A nanobody on the strand face of elongation factor 1-beta

The surface this nanobody covers on elongation factor 1-beta, from candidate division MSBL1, is built mostly of beta strands and edged by loops and the two ends of the chain shown. Acidic and basic side chains surround small nonpolar patches, and exposed backbone offers partners for hydrogen bonds. The structures here, and every effect on binding, are computed rather than measured.

Target sequence: MSEVAVTLQIMPDGTEIDLDKLEEKVKKAIEVESLKREPVAFGLESLRVITVIPDASGGTDKIEEKILAIDGVQNVKVTDVRRLL

Starting nanobody: QVQLQESGGGSVQPGGSLTLSCAASGYISDIILTGWFRQAPGKENEGVAAIARKLGRATYADSVKGRFTISRDNAKDTVYLRMNSLKPEDTAIYYCASLTDNYRIGGGWSYWGQGTQVTVSS

Folding the sequences together gives this model.
Amino acid sequence: MSEVAVTLQIMPDGTEIDLDKLEEKVKKAIEVESLKREPVAFGLESLRVITVIPDASGGTDKIEEKILAIDGVQNVKVTDVRRLL
Amino acid sequence: QVQLQESGGGSVQPGGSLTLSCAASGYISDIILTGWFRQAPGKENEGVAAIARKLGRATYADSVKGRFTISRDNAKDTVYLRMNSLKPEDTAIYYCASLTDNYRIGGGWSYWGQGTQVTVSS
């Protein structure tokens, strides 16, 4: 069984969302290897998050569900999955 | 920019042990993974072990499971490969490599060291 690195783009509901608090909630919901803010448009920023999980964990669906359940998240997309080796 | 420097290579008899080190400098906070790769003469490069920088999840090639251990010391920005029960087939140049969080999808690893020779022979 191998590990995979999964990259997520998390879109907040709007510019009013406190990104410091959103980041805290994301870190409580999933294991975070890297988290960075990326500008999207006109003052809106998304979160680029990288997490490392076992390949056999049922894929990315569980992670997406956990993130979508967070107040202030409009959307989550898996933008990359890559094996460590 | 990230710079990687391997050390700890050398010659040992079969059954011996060596520990390799990979010291990182530069923009090390961007590193998400560090891995060890090896290339024996006339053979293709193969992955040996990799470790996630922050939370420490590790993976190993089947050929080294139970014999090699990868670890990291984030205070020293160094990743180690402890190699026990070495066999002649472990003889190779060992390279460390890092993957940064801005990596290109479908691309290789972001930065590579220069390599350190490990020789296992009677």

Numbering runs sequentially along each chain, not by an antibody scheme. At the outset, the binder's CDR1 reaches target Lys36, Ile50 and Leu84, CDR2 lies along target Glu31 to Glu33, and CDR3 extends toward target Asp80 and Arg82. Every swap is in the binder, and each design is compared with the parent, the best design up to that point.

The first design combines Thr59→Asn in CDR2 with Asn102→Thr in CDR3 and is predicted to destabilize the complex severely. Thr59 rests against target Leu84 and Leu85, while Asn102 only grazes target Arg48. The more polar asparagine may suit the leucines poorly, but no reliable binding geometry emerges to show which swap matters.

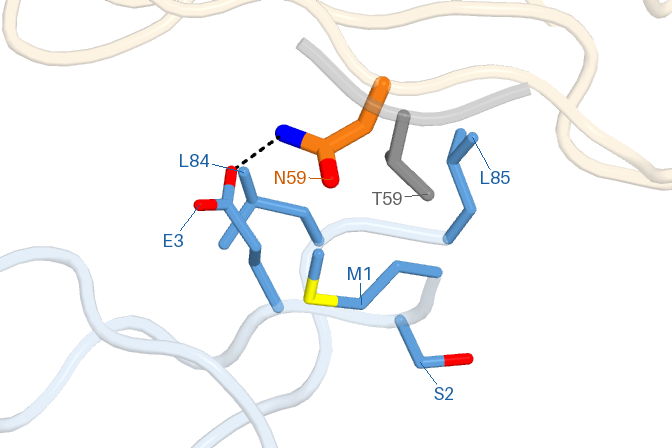
Thr59→Asn near target Glu3, Leu84 and Leu85, with the old side chain gray, the new one orange and target residues blue. Dashes in these pictures mark polar contacts in a single prediction; the text goes by what most predictions agree on, which may be fewer bonds.

Ala52→Arg in CDR2 with Tyr103→Arg in CDR3 is also predicted to destabilize the complex. In the parent, Ala52 touches target Glu33, and Tyr103 hydrogen-bonds to target Thr7 and Asp80 while lying against Arg82. The new design cannot be placed with confidence, so crowding at 52 and repulsion at 103 are only possibilities.

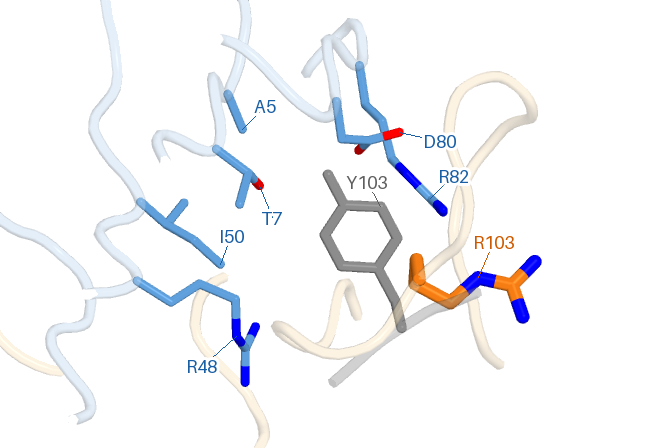
Tyr103→Arg among target Thr7, Asp80 and Arg82.

For the CDR2 pair Lys54→His and Leu55→Arg, the prediction is a large destabilization. Both original residues pack against target Glu33 and bond to it through their backbones, and Leu55 also covers target Glu31. Arginine might seem a natural partner for these acids, yet no dependable arrangement of the complex results.

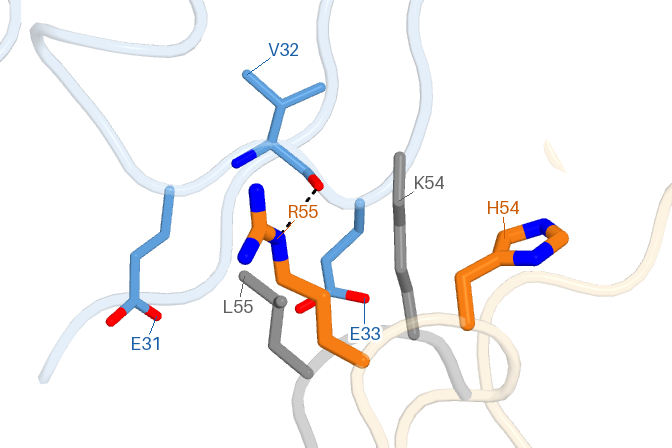
Lys54→His and Leu55→Arg beside target Glu31, Val32 and Glu33.

Trp109→Tyr, alone in CDR3, is predicted to stabilize the complex. The tryptophan hardly reaches target Leu84, whereas tyrosine packs against it and hydrogen-bonds to its backbone. A smaller ring tipped with a hydroxyl apparently serves both the nonpolar and polar parts of that residue. This design becomes the parent.

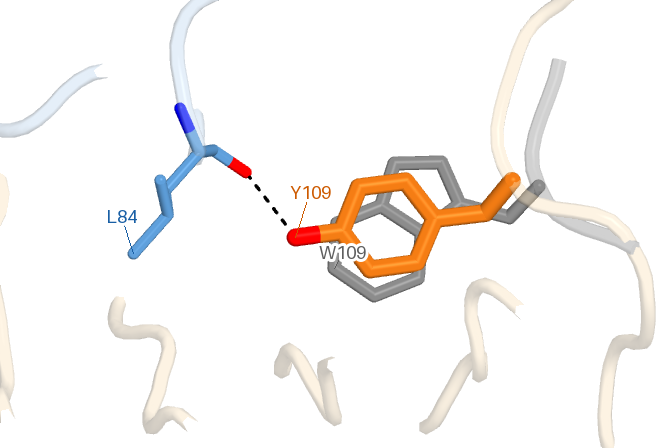
Trp109→Tyr next to target Leu84.

Pairing Ala52→Leu with Tyr103→Val leaves predicted stability about unchanged. Leucine keeps the contact with target Glu33 and adds target Val52, while valine gives up the tyrosine's hydrogen bonds and merely brushes target Arg48. Gain and loss may cancel, or both may be small. The parent stays.

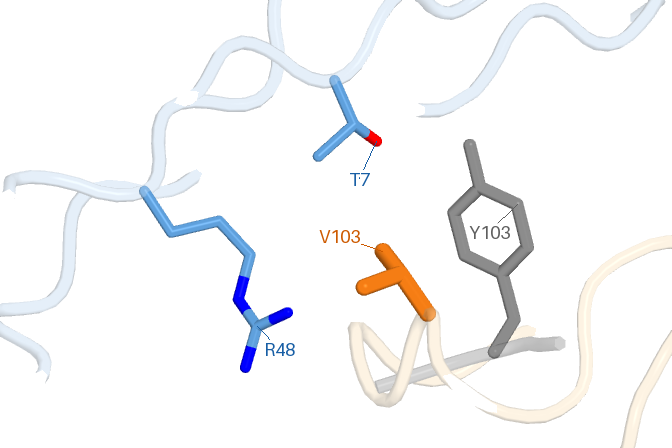
Tyr103→Val near target Thr7 and Arg48, with the old binder laid onto the new pose.

Lys54→Ile in CDR2 together with Gly107→Arg in CDR3 is predicted to stabilize the complex greatly. Both positions keep their contacts, 54 with target Glu33 and 107 through its backbone with target Arg82. Binder Leu55 gains packing on target Val32, and binder Ala52 leaves Glu33. These modest changes do not explain so large an effect, although replacing a flexible lysine and a glycine could steady the loops. Neither swap can be credited alone, and both enter the new parent.

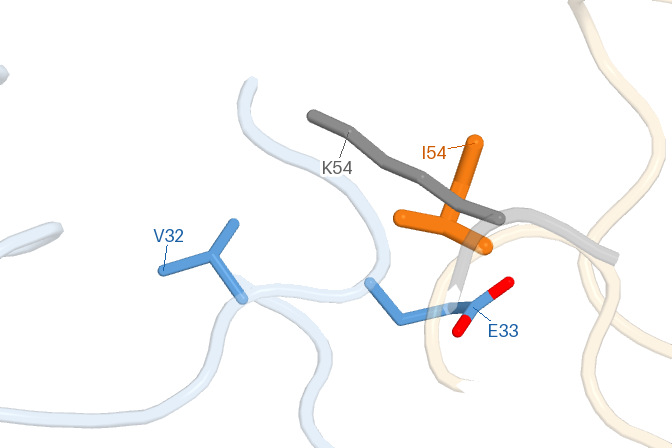
Lys54→Ile beside target Val32 and Glu33.

With Tyr103→Ile, the complex is predicted to be about as stable as before. Isoleucine makes no lasting contact, so the hydrogen bonds to target Thr7 and Asp80 and the packing on Arg82 all disappear. The tyrosine seems to contribute less than its contacts suggest, though the parent retains it.

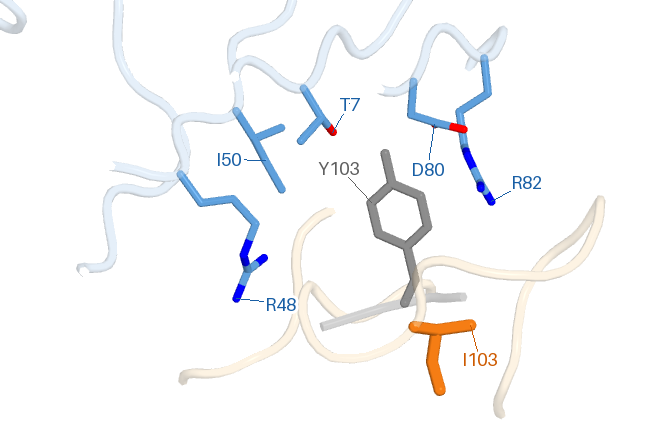
Tyr103→Ile facing target Thr7, Asp80 and Arg82.

Ile32→Val in CDR1 makes no appreciable difference to predicted stability. Valine, one carbon shorter, packs against target Glu33 and Ile50 just as isoleucine does. Either branched nonpolar side chain appears adequate, and the parent is unchanged.

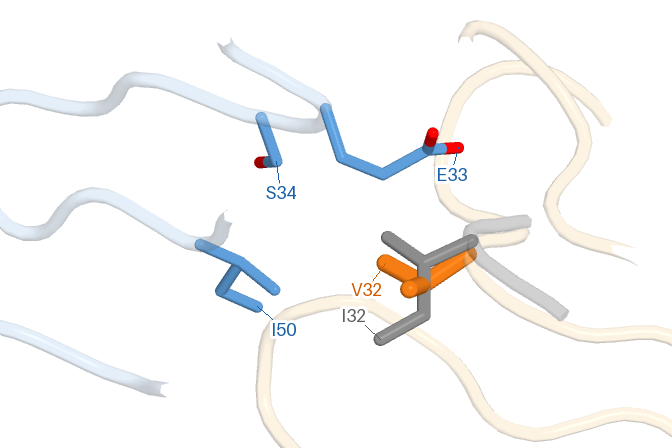
Ile32→Val against target Glu33 and Ile50.

Tyr103→Leu is likewise predicted to be neutral. Leucine only skims target Thr7, Ile50, Asp80 and Arg82 and cannot reproduce the hydroxyl's bonds. The swap is not kept, but it supports the inference that those bonds are dispensable, perhaps because water can satisfy the same groups.

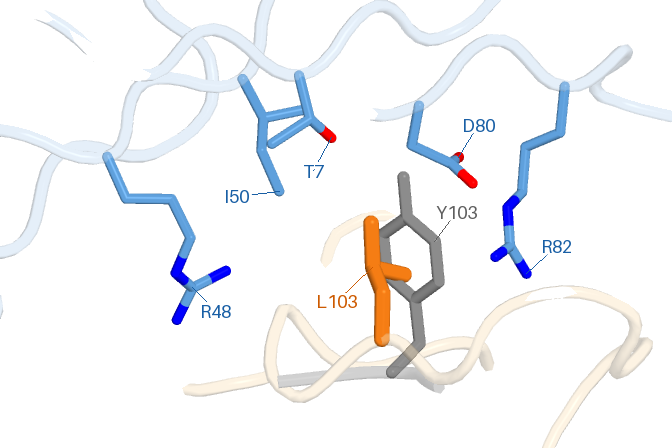
Tyr103→Leu near target Thr7, Ile50, Asp80 and Arg82.

A design carrying Thr59→Ile and, in CDR3, Gly106→Tyr is predicted to destabilize the complex sharply. In the parent, Thr59 fits against target Glu3, Leu84 and Leu85, and Gly106 lies just within reach of target Arg82. The modelled placement becomes unreliable. Added bulk at either site, or loss of the glycine's backbone freedom, could be responsible.

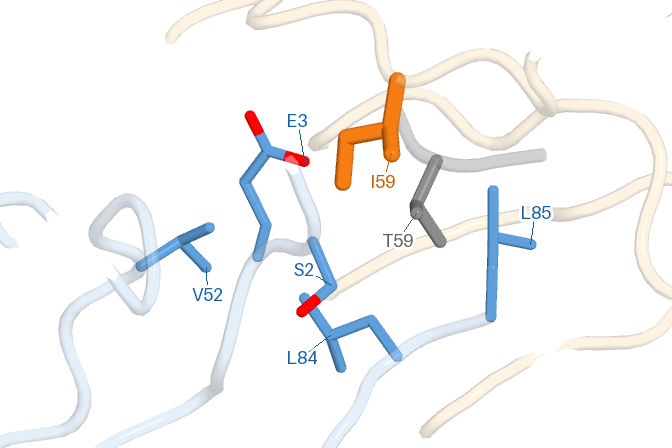
Thr59→Ile among target Glu3, Leu84 and Leu85.

The single swap Tyr109→Glu brings a large predicted destabilization. Glutamate loses the hydrogen bond to the backbone of target Leu84 and makes only glancing contact with target Arg82. Contacts rearrange elsewhere, including a new salt bridge from binder Arg57 to target Glu3, without making up the loss. A charged carboxylate cannot donate that hydrogen bond and is probably a poor neighbor for leucine.

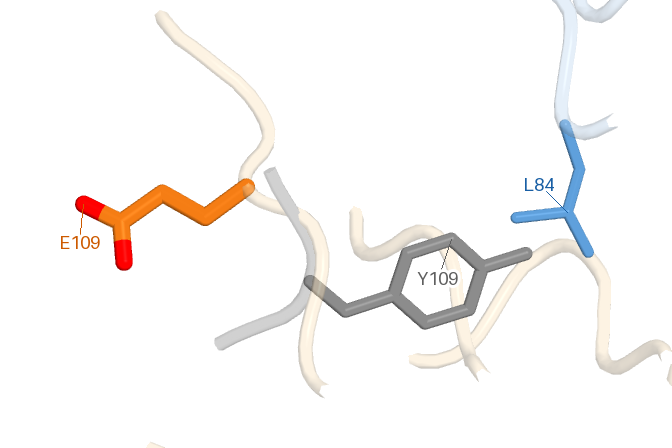
Tyr109→Glu next to target Leu84.

Ala58→Gly in CDR2 with Asp101→Gly in CDR3 is predicted to destabilize the complex. Position 58 remains at the fringe of target Glu3. Position 101 keeps its backbone bond to target Arg48 but loses a hydrogen bond to target Ser34 and a salt bridge to Lys36. The missing carboxylate is the likelier cause, though extra flexibility from either glycine may contribute.

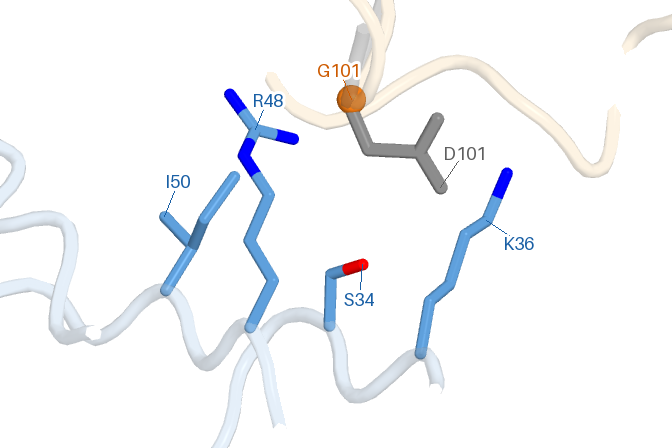
Asp101→Gly near target Ser34, Lys36 and Arg48.

Ile32→Lys is predicted to destabilize the complex strongly. Lysine leaves target Glu33 and Ile50 for Ser34, forming no salt bridge with the glutamate, and binder Asp101 loses its backbone bond to target Arg48. Since valine is tolerated, the site appears to need compact nonpolar packing, even with an acid close by.

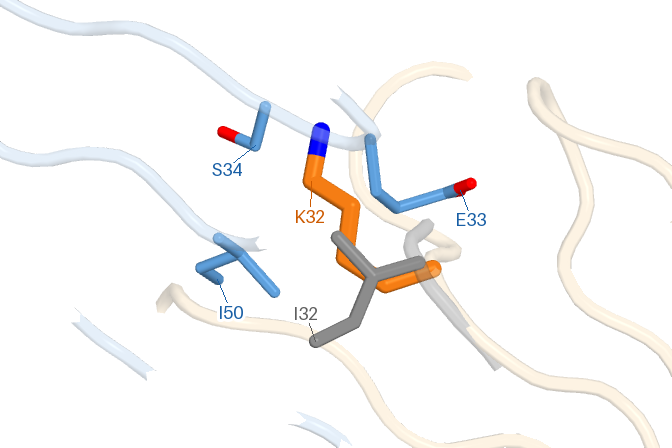
Ile32→Lys beside target Glu33, Ser34 and Ile50.

When Arg53→Tyr in CDR2 accompanies Tyr103→Val, the complex is predicted to be destabilized. The backbone bond from 53 to target Glu33 survives, while Val103 has no persistent partner. Because aliphatic residues at 103 are tolerated in other designs, suspicion falls on position 53, although its contacts offer no explanation.

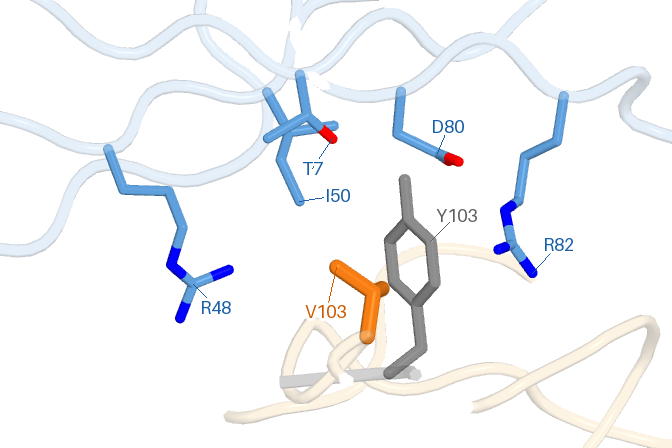
Tyr103→Val facing target Thr7, Asp80 and Arg82.

Leu55→Asn with Asn102→Asp also gives a predicted destabilization. Asn55 hydrogen-bonds to target Glu31 and the backbone of Val52 but surrenders leucine's packing across target Glu31, Val32, Glu33 and Val52. Asp102 finds no stable contact, and neighboring Asp101 loses its salt bridge to target Lys36 and its backbone bond to Arg48. The new hydrogen bonds seem insufficient to offset these losses.

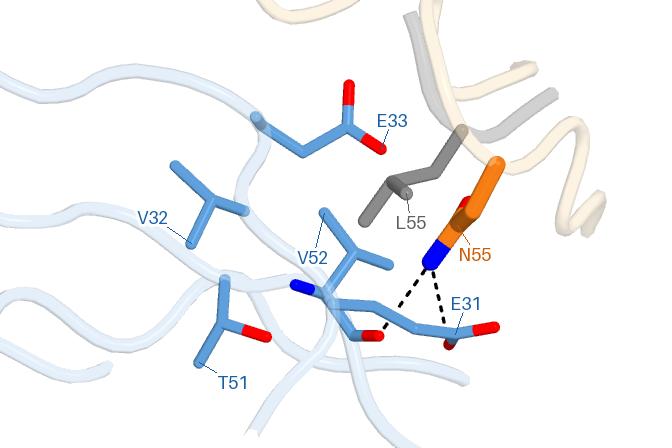
Leu55→Asn among target Glu31, Val32, Glu33 and Val52.

The adjacent swaps Asp101→Pro and Asn102→Asp are predicted to destabilize the complex. Proline, like glycine, preserves the backbone bond to target Arg48 and forfeits the links to target Ser34 and Lys36. Asp102 does not take them over, which suggests that the acid is useful only when correctly positioned.

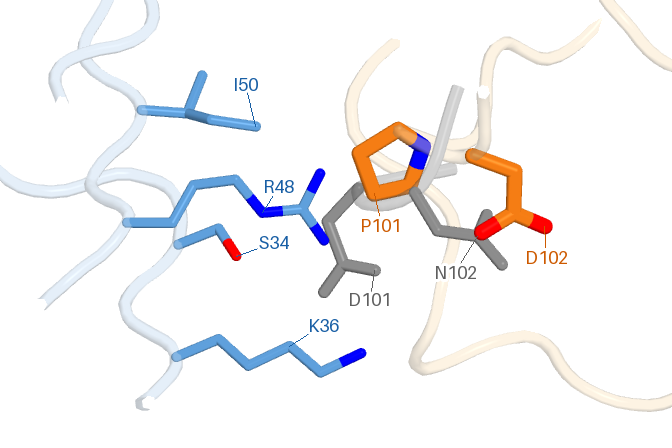
Asp101→Pro and Asn102→Asp near target Ser34, Lys36 and Arg48.

Marked destabilization is predicted for Leu33→Ile in CDR1 combined with Ile54→Arg. Ile33 still touches target Leu84, and Arg54 keeps its hold on target Glu33 while adding a bond to the backbone of Val32. Binder Phe37 loses contact with target Leu85, but this hardly accounts for the size of the effect. Branching near the backbone at 33, or the return of a long cation at 54, may be unfavorable.

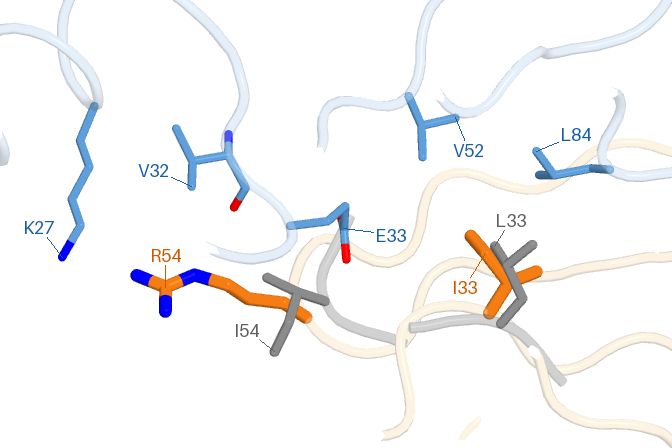
Leu33→Ile and Ile54→Arg with target Val32, Glu33 and Leu84.

In CDR3, Arg104→Leu with Tyr109→Val is predicted to destabilize the complex heavily. Arg104 has only a faint contact with target Arg82 to lose, but Tyr109 loses its bond to the backbone of target Leu84. Neither replacement engages the target, and the binder shifts, pulling its Ala50 off target Leu84 and Leu85. This fits an anchoring role for Tyr109, though the two swaps are not separated.

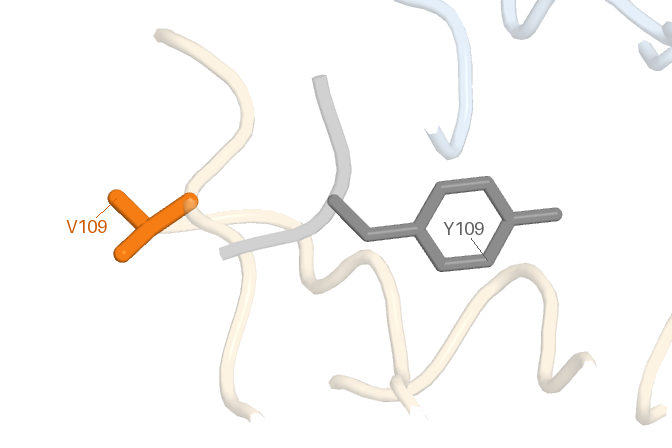
Tyr109→Val, with the old binder laid onto the new pose and no target residue close enough to be drawn.

Leu33→Ala is predicted to stabilize the complex. Alanine still touches target Leu84, and the gains appear in CDR3: Thr100 makes a backbone bond to target Arg82, Asp101 packs on target Ile50, and Arg107 forms a salt bridge with target Asp80. In exchange, Asp101 gives up its hydrogen bonds to target Ser34 and Arg48, and binder Thr59 leaves Leu84. Removing bulk plausibly lets CDR3 settle more favorably, and the swap is kept.

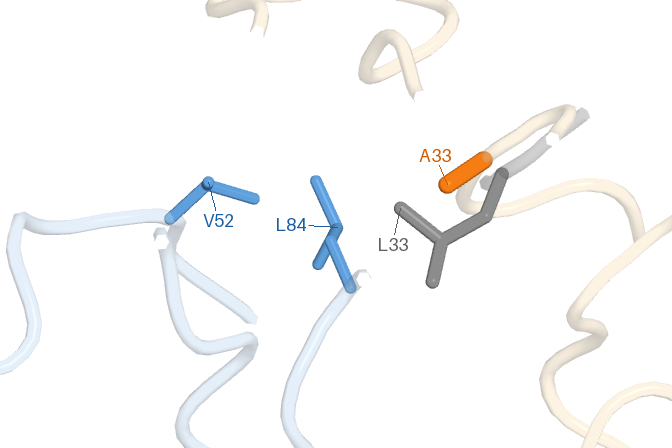
Leu33→Ala near target Val52 and Leu84.

This design is the best overall. It carries Leu33→Ala, Lys54→Ile, Gly107→Arg and Trp109→Tyr, and its complex is predicted to be far more stable than the starting one, with a confidently modelled interface.

Final nanobody: QVQLQESGGGSVQPGGSLTLSCAASGYISDIIATGWFRQAPGKENEGVAAIARILGRATYADSVKGRFTISRDNAKDTVYLRMNSLKPEDTAIYYCASLTDNYRIGRGYSYWGQGTQVTVSS

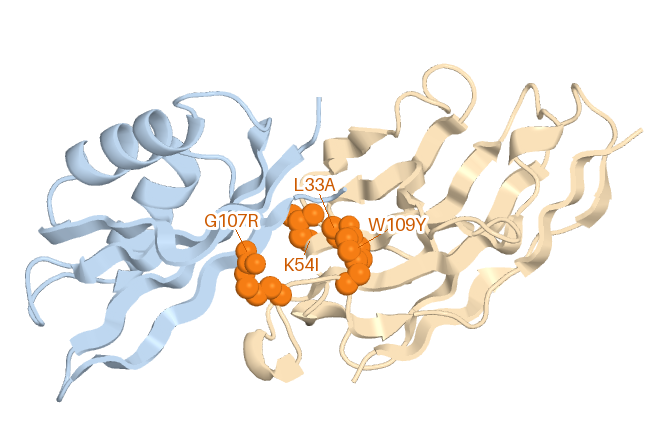
The whole final complex, with the target pale blue, the binder pale orange and side chains that differ from the start as orange spheres.

On this target, the predictions favor a binder that closes around Leu84 and Leu85 without crowding them, using a small alanine at binder position 33 and a tyrosine at 109 that bonds to the target's backbone. They favor isoleucine or valine at 32, against target Ile50. On evidence from paired swaps, they also favor Ile54 and Leu55 along target Glu31 to Glu33, Thr59 by target Leu85, Asp101 between target Lys36 and Arg48, and Arg107 reaching target Asp80. Position 103 accepts tyrosine, isoleucine or leucine about equally.

The predictions disfavor lysine at 32, glutamate at 109 and designs that remove the acid at 101. Designs that introduce arginine at 52, 54 or 55 also fare poorly, though always with a second swap. A nearby opposite charge on the target is thus a weak reason to give up nonpolar packing.